The starting design is a 63-residue minibinder that lays two helices against a largely helical surface of acylneuraminate cytidylyltransferase from the Parcubacteria group.

Target sequence: MRTVAIIQARVGSVRLPGKILKPLLGEPVLARMLERVKRAKKLDMIVVATTDRPEDDATAELAKKCGVQVFRGSEQDVLDRFYRAATEAHADTVVRLTGDCVLHDPQVIDEVVERFFGKKLDYTSTPANYPEGLDTEVFSFFALEEAASKATMPSEREHVTLYIRNHPERFTSEPWQEGGGDNSRMHWSVDTQADFDFVTKIFEQLYPINQSFTKDDVLVLLARHPELLDIHNVGTGYEGLAKSLEEDEKFRKHHE

Starting design: QSIIEAIIEAIEPLIEKLLAALDEVDDDDDDGDARRRRRNLATAIISLPQLKRALQKRQQQQQ

Computed backbone of the complex, before any changes:
Amino acid sequence: MRTVAIIQARVGSVRLPGKILKPLLGEPVLARMLERVKRAKKLDMIVVATTDRPEDDATAELAKKCGVQVFRGSEQDVLDRFYRAATEAHADTVVRLTGDCVLHDPQVIDEVVERFFGKKLDYTSTPANYPEGLDTEVFSFFALEEAASKATMPSEREHVTLYIRNHPERFTSEPWQEGGGDNSRMHWSVDTQADFDFVTKIFEQLYPINQSFTKDDVLVLLARHPELLDIHNVGTGYEGLAKSLEEDEKFRKHHE
Amino acid sequence: QSIIEAIIEAIEPLIEKLLAALDEVDDDDDDGDARRRRRNLATAIISLPQLKRALQKRQQQQQ
Repeated sequence: MRTVAIIQARVGSVRLPGKILKPLLGEPVLARMLERVKRAKKLDMIVVATTDRPEDDATAELAKKCGVQVFRGSEQDVLDRFYRAATEAHADTVVRLTGDCVLHDPQVIDEVVERFFGKKLDYTSTPANYPEGLDTEVFSFFALEEAASKATMPSEREHVTLYIRNHPERFTSEPWQEGGGDNSRMHWSVDTQADFDFVTKIFEQLYPINQSFTKDDVLVLLARHPELLDIHNVGTGYEGLAKSLEEDEKFRKHHE
Repeated sequence: QSIIEAIIEAIEPLIEKLLAALDEVDDDDDDGDARRRRRNLATAIISLPQLKRALQKRQQQQQ
């Protein structure tokens, strides 16, 4: 049984061009992410799946320098690129990671892989209550192969696992939550310059102290320095609860 | 004092108590229970300022 992490990474980005090559404490974002992913214990191989376009020669070169395998394929048909990369790697199980999630956590990766095998699933992913930006999806090569063969919608070809997730009658899947609070409102992936600035600040605070810092270390940092969340100004996530409490108070005053 | 105002006023003292509790959880202990306690405390501490902001914003929109 061979478990292969496939990381989709390309230089082309609409909102932040070249983001995977931007220096993060002196090394490209992709290199920092691979450093973290390499610490996962449940992966047999790591492949960077990039495009055939000349601009991704830099992506391929960087991945090789980081000591991981490289696959080059279609820019547009990301599902085909994943399928062909997995086929070449002789994967039985695929772990999908994305190049904009520089904070990928090897303990989270291992946790999702362990769940996939322990529950004997065709698909599972990061617990629903984890921050966005740790996105780890684990699925069988069988599921990937069927998706590559049968998916026809552009969204399914772009988002790799959408076909699998849309066919629970064919693929055993079990969404889950890990115990503890809900951090799903957080945005730890890098889509914009503000996101990059946020992640840079996290690395500046944690990386010199512990190069192997975890999701929980980031949460503790944010607990002690909540002003860091203002760097990229995402919503609070409590707007609905605040409205409900306001409505309860109006109801109470009406019935006094 | 409205219940919303009481909640807003209670948030900062609660953050201080939770930060103190977080300082007492020793990360030298690598077992899953200590890690879970750190995570849960951190999550609560992060959420309280966000809740406070949302409640305050709601009150401002009422005016």

All structures and outcomes here are computed, from predicted complexes judged at their interface, and none is measured.

Helix 2 supplies most of the contacts. Binder Ala42, Ile45 and Ile46 meet a nonpolar patch around target Leu219 and Ala223, while binder Ser47, Gln50, Leu51 and Ala54 gather around target Tyr238. Arginines along this helix pair with target carboxylates. Helix 1 reaches target Leu245 near one end and Arg224 near the other. Each design is compared with its parent, the best design so far.

The substitution L55M, in helix 2, scores below the parent. Binder Leu55 rests against target Ala242, and with methionine the binder cannot be placed reliably. A branched leucine may fit this spot better than a longer, more flexible chain.

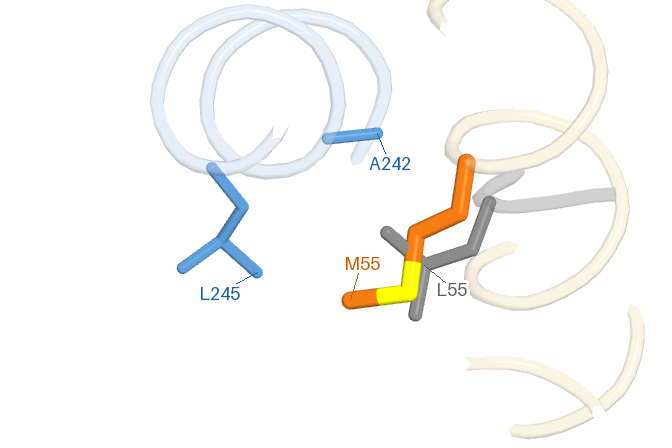
L55M overlaid on the parent's pose, with the old side chain in gray, the new one in orange, and target Ala242 and Leu245 in blue. The close-ups each come from a single predicted structure, whose polar contacts are dashed; the text follows the consensus of the predictions, so the two can differ.

L19H and L22G, together in helix 1, come out behind in the prediction. Both leucines lie against target Arg224, and binder Leu22 also touches target Val220. The variant has no dependable pose. Lost nonpolar surface and glycine's poor helix propensity are plausible causes, but neither substitution is tested alone.

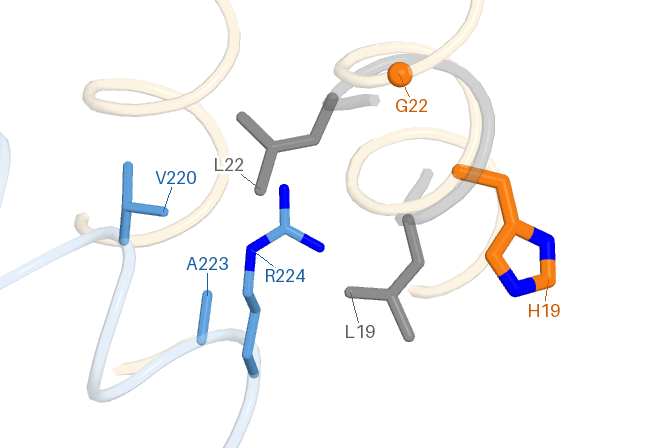
L19H and L22G on the parent's pose, beside target Val220, Ala223 and Arg224.

Pairing L55V with Q62K is computed to be unfavorable. In the parent, Leu55 contacts target Ala242 and Gln62 hydrogen-bonds to target Glu246, whereas the variant's placement is uncertain. Valine is shorter than leucine and less suited to a helix, which would fit a preference for leucine here, though the lysine may contribute.

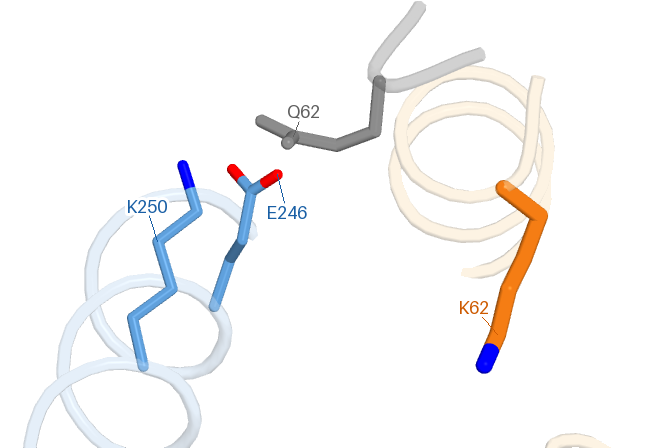
Q62K on the parent's pose, near target Glu246 and Lys250.

I45W, in helix 2, is inferior by the score. Binder Ile45 sits against target Ala223, and the tryptophan design finds no convincing position. The helices probably approach too closely there to admit an indole ring.

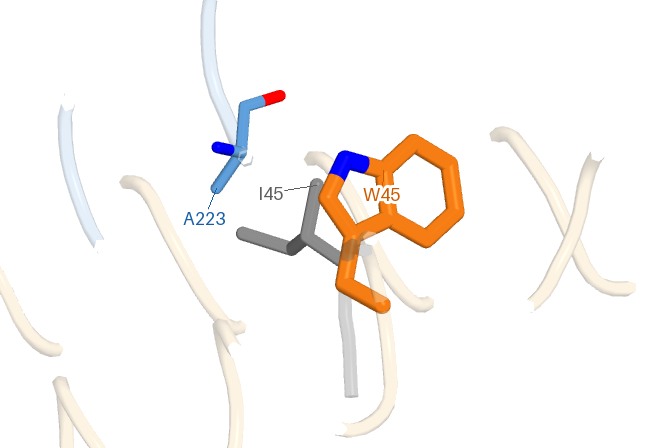
I45W on the parent's pose, opposite target Ala223.

With S47N, the score is essentially unchanged, and the parent stays. Serine and asparagine both lean on target Tyr238, so the larger polar group appears to add little in this setting.

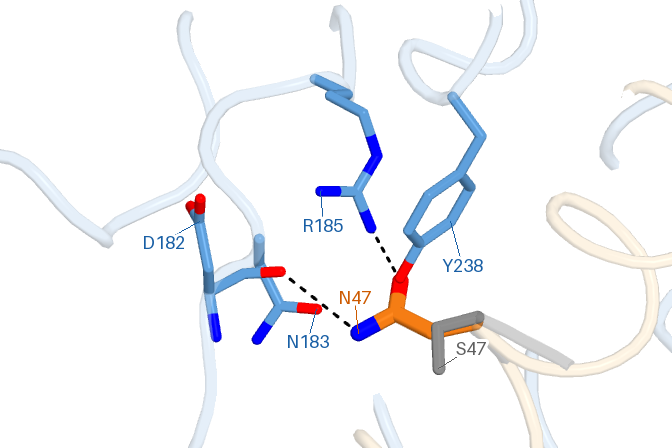
S47N with target Asp182, Asn183, Arg185 and Tyr238.

The R38M design is predicted to bind worse. Binder Arg38, early in helix 2, forms a salt bridge with target Asp217 that neutral methionine cannot make. This parent may depend on that pairing, although the variant's pose is too uncertain to confirm it.

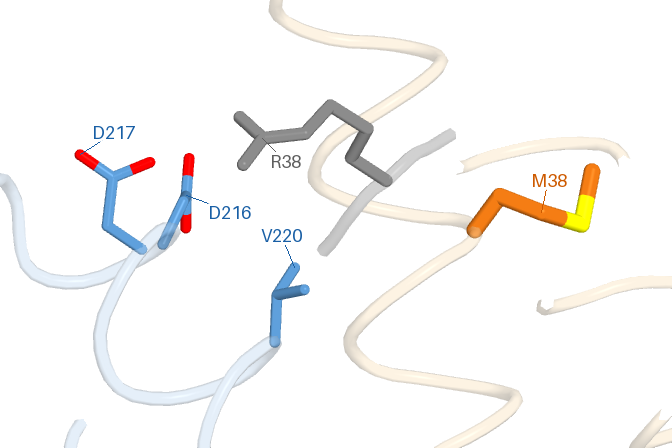
R38M on the parent's pose, near target Asp216, Asp217 and Val220.

A design carrying S2H and Q50F scores below the parent. Binder Ser2, in the N-terminal loop, hydrogen-bonds to target Glu249, while binder Gln50 hydrogen-bonds to target Arg185 and lies against Thr236 and Tyr238. No trustworthy pose emerges for the variant, so either a lost bond or the ring's bulk could be responsible.

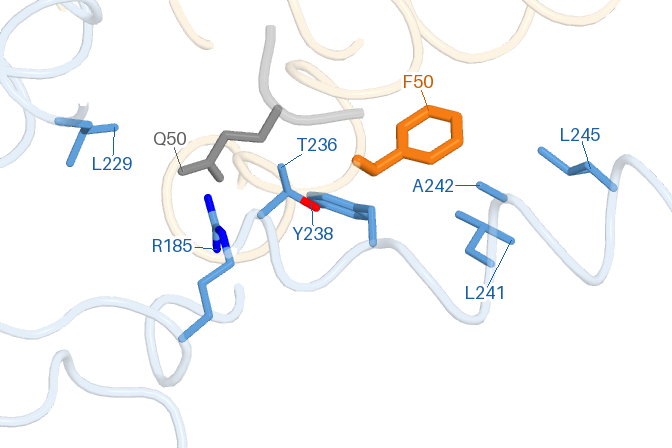
Q50F on the parent's pose, among target Arg185, Leu229, Thr236 and Tyr238.

E16K with Q50Y comes out behind in the prediction. Binder Glu16, in helix 1, has no consistent target contact, whereas Gln50 sits within the interface. The variant's position is again unresolved. Two setbacks with aromatic residues suggest limited room at position 50, though each comes with a second substitution.

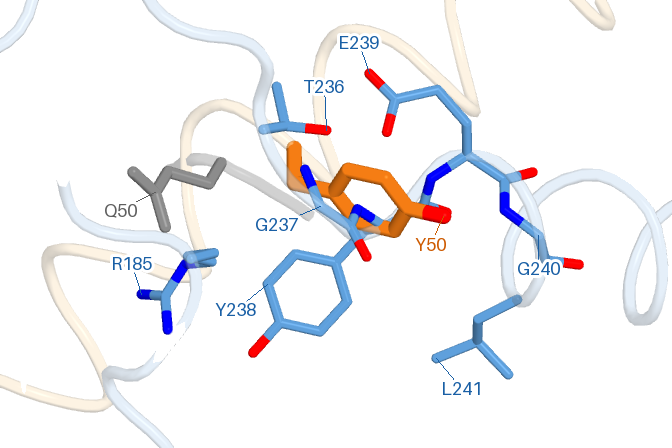
Q50Y on the parent's pose, among target Arg185, Thr236, Tyr238 and Leu241.

Q62N, at the end of helix 2, scores level with the parent and is not kept. The shorter amide preserves the hydrogen bond to target Glu246, and glutamine's additional packing there seems dispensable.

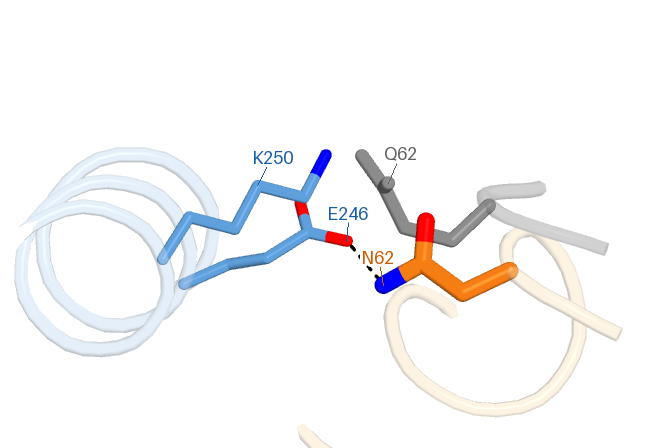
Q62N beside target Glu246 and Lys250.

P49Y, in the middle of helix 2, is far superior by the score, and this design becomes the parent. Binder Pro49 makes no lasting contact, while Tyr49 lies against target Pro226 and hydrogen-bonds to Asp230. Tyrosine suits such a site because it offers both a flat ring and a hydroxyl. Replacing proline also restores a backbone NH and probably steadies the helix, so the gain may have two sources.

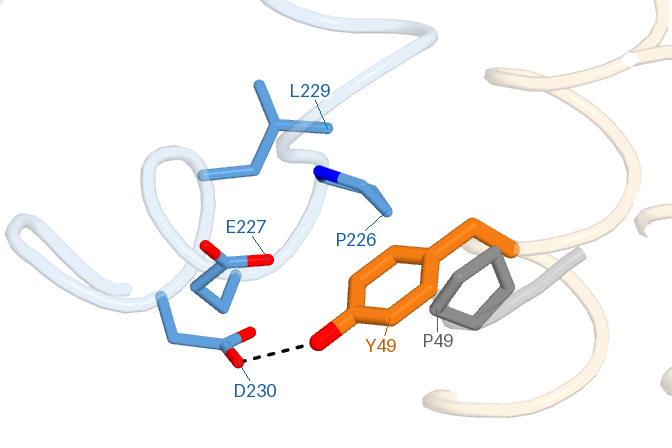
P49Y with target Pro226, Glu227, Leu229 and Asp230.

R53K makes no appreciable difference to the prediction and is not carried forward. Binder Lys53 keeps arginine's salt bridge to target Asp230 and also rests against it, suggesting that either positive side chain serves.

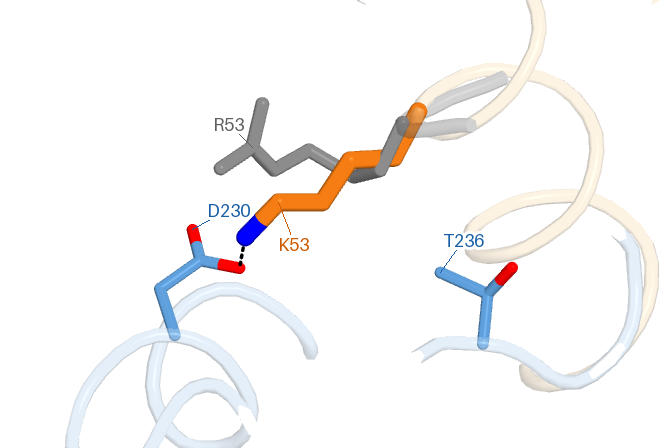
R53K near target Asp230 and Thr236.

Combining S47N with Q50L gives a design that is predicted to bind better, and both substitutions pass into the parent. Binder Asn47 keeps the contact with target Tyr238 and adds a hydrogen bond to the backbone of target Asp182. Before the change, binder Gln50 touches target Leu229, Thr236 and Tyr238 but no longer bonds to Arg185. Leucine retains the Thr236 and Tyr238 contacts and may spare the cost of burying an amide. S47N alone is neutral in the earlier parent, but its new bond here leaves the credit unresolved.

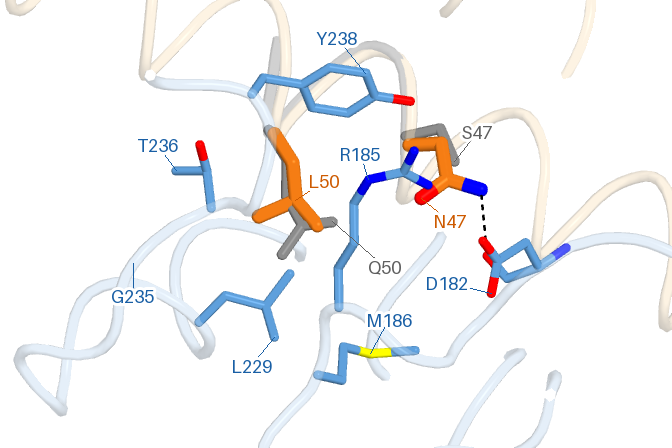
S47N and Q50L with target Asp182, Arg185, Leu229, Thr236 and Tyr238.

L48N and Q61R, both in helix 2, together score far below the parent. Neither position holds a target contact before or after, so local contacts do not explain the drop. The binder shifts, however, and its Ile7, Leu19 and Tyr49 lose their packing against target Leu245, Arg224 and Asp230, respectively. Binder Leu48 may support the two-helix fold, a role that polar asparagine would fill poorly, but Arg61 cannot be excluded.

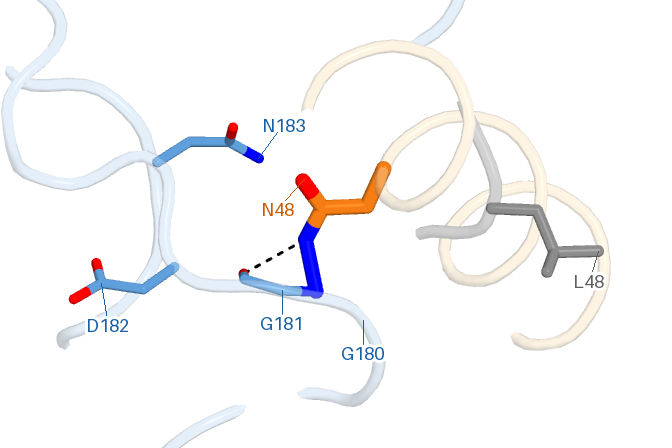
L48N with the parent overlaid on the variant's pose, near target Gly180, Gly181, Asp182 and Asn183.

R53K with R58A comes out about even, leaving the parent in place. Binder Lys53 maintains the salt bridge to target Asp230 and touches Thr236. Binder Arg58 lies along target Ala242 and Lys243 and pairs with Glu246, whereas alanine only grazes Ala242 and Glu246. Binder Gln62 also loses its hydrogen bond, and Ile7 its contact with target Leu245, at no evident net cost.

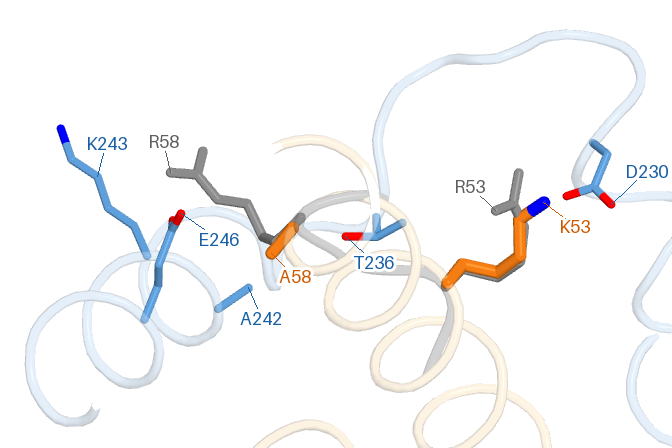
R53K and R58A with target Asp230, Thr236, Ala242, Lys243 and Glu246.

R38A plus Q62L is computed to be neutral, and neither is adopted. Binder Leu62 still touches target Glu246, without glutamine's hydrogen bond. In this parent Arg38 merely rests on target Val220, which alanine hardly reaches. The earlier salt bridge to target Asp217 is already absent, which may explain why alanine is tolerated here while methionine is unfavorable in the starting design.

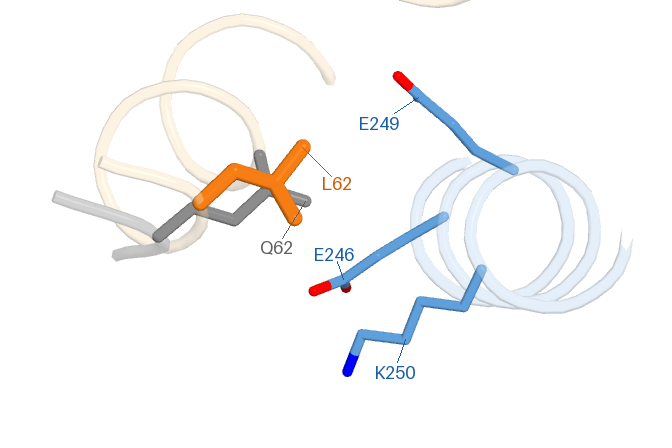
Q62L beside target Glu246, Glu249 and Lys250.

The design with R38A and R58A scores on a par with the parent, which is retained. The alanines only brush target Val220, Ala242 and Glu246, and the salt bridge to Glu246 disappears. Binder Asn47 and Arg53 lose their packing on target Tyr238 and Asp230, and binder Gln62 loses its hydrogen bond. Both replaced arginines appear peripheral in this parent.

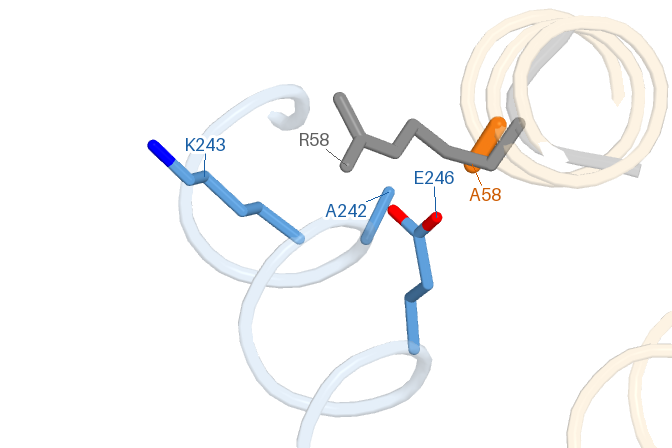
R58A with target Ala242, Lys243 and Glu246.

The best design overall carries S47N, P49Y and Q50L. It comes out far ahead of the starting design, with a confidently predicted interface.

Final design: QSIIEAIIEAIEPLIEKLLAALDEVDDDDDDGDARRRRRNLATAIINLYLLKRALQKRQQQQQ

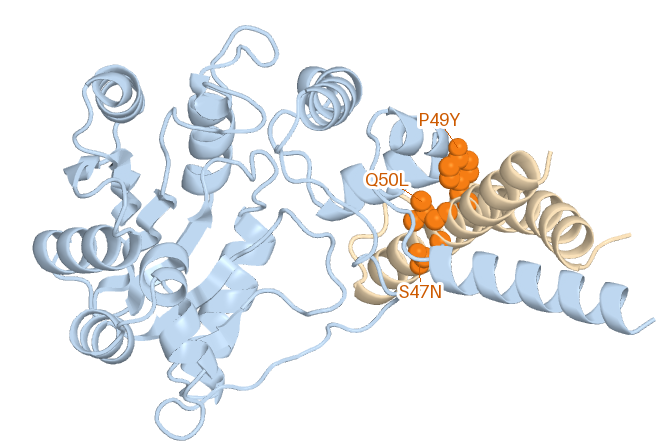
The whole final complex, with the target in pale blue, the binder in pale orange, and the S47N, P49Y and Q50L side chains as orange spheres.

Against this target, the predictions favor a binder anchored through the middle of helix 2. The clearest preference is for tyrosine over proline at position 49, facing target Pro226 and Asp230. Binder Asn47 and Leu50 are favored as a pair, reaching the target's Asp182 backbone and the surface around Tyr238. Ile45 is preferred to tryptophan and Leu55 to methionine, each opposite a target alanine, while position 53 accepts arginine or lysine opposite target Asp230. Binder Ala42 and Ile46 hold the nonpolar patch, and Asp23, Arg39 and Thr43 add polar contacts, although none of these is varied.

Once the center is improved, binder positions 38 and 58 tolerate alanine and position 62 tolerates leucine. On the weaker evidence of paired substitutions, the predictions argue against aromatic rings at 50, valine at 55, giving up Leu19 and Leu22 together, and a polar replacement for Leu48, which may matter even without touching the target.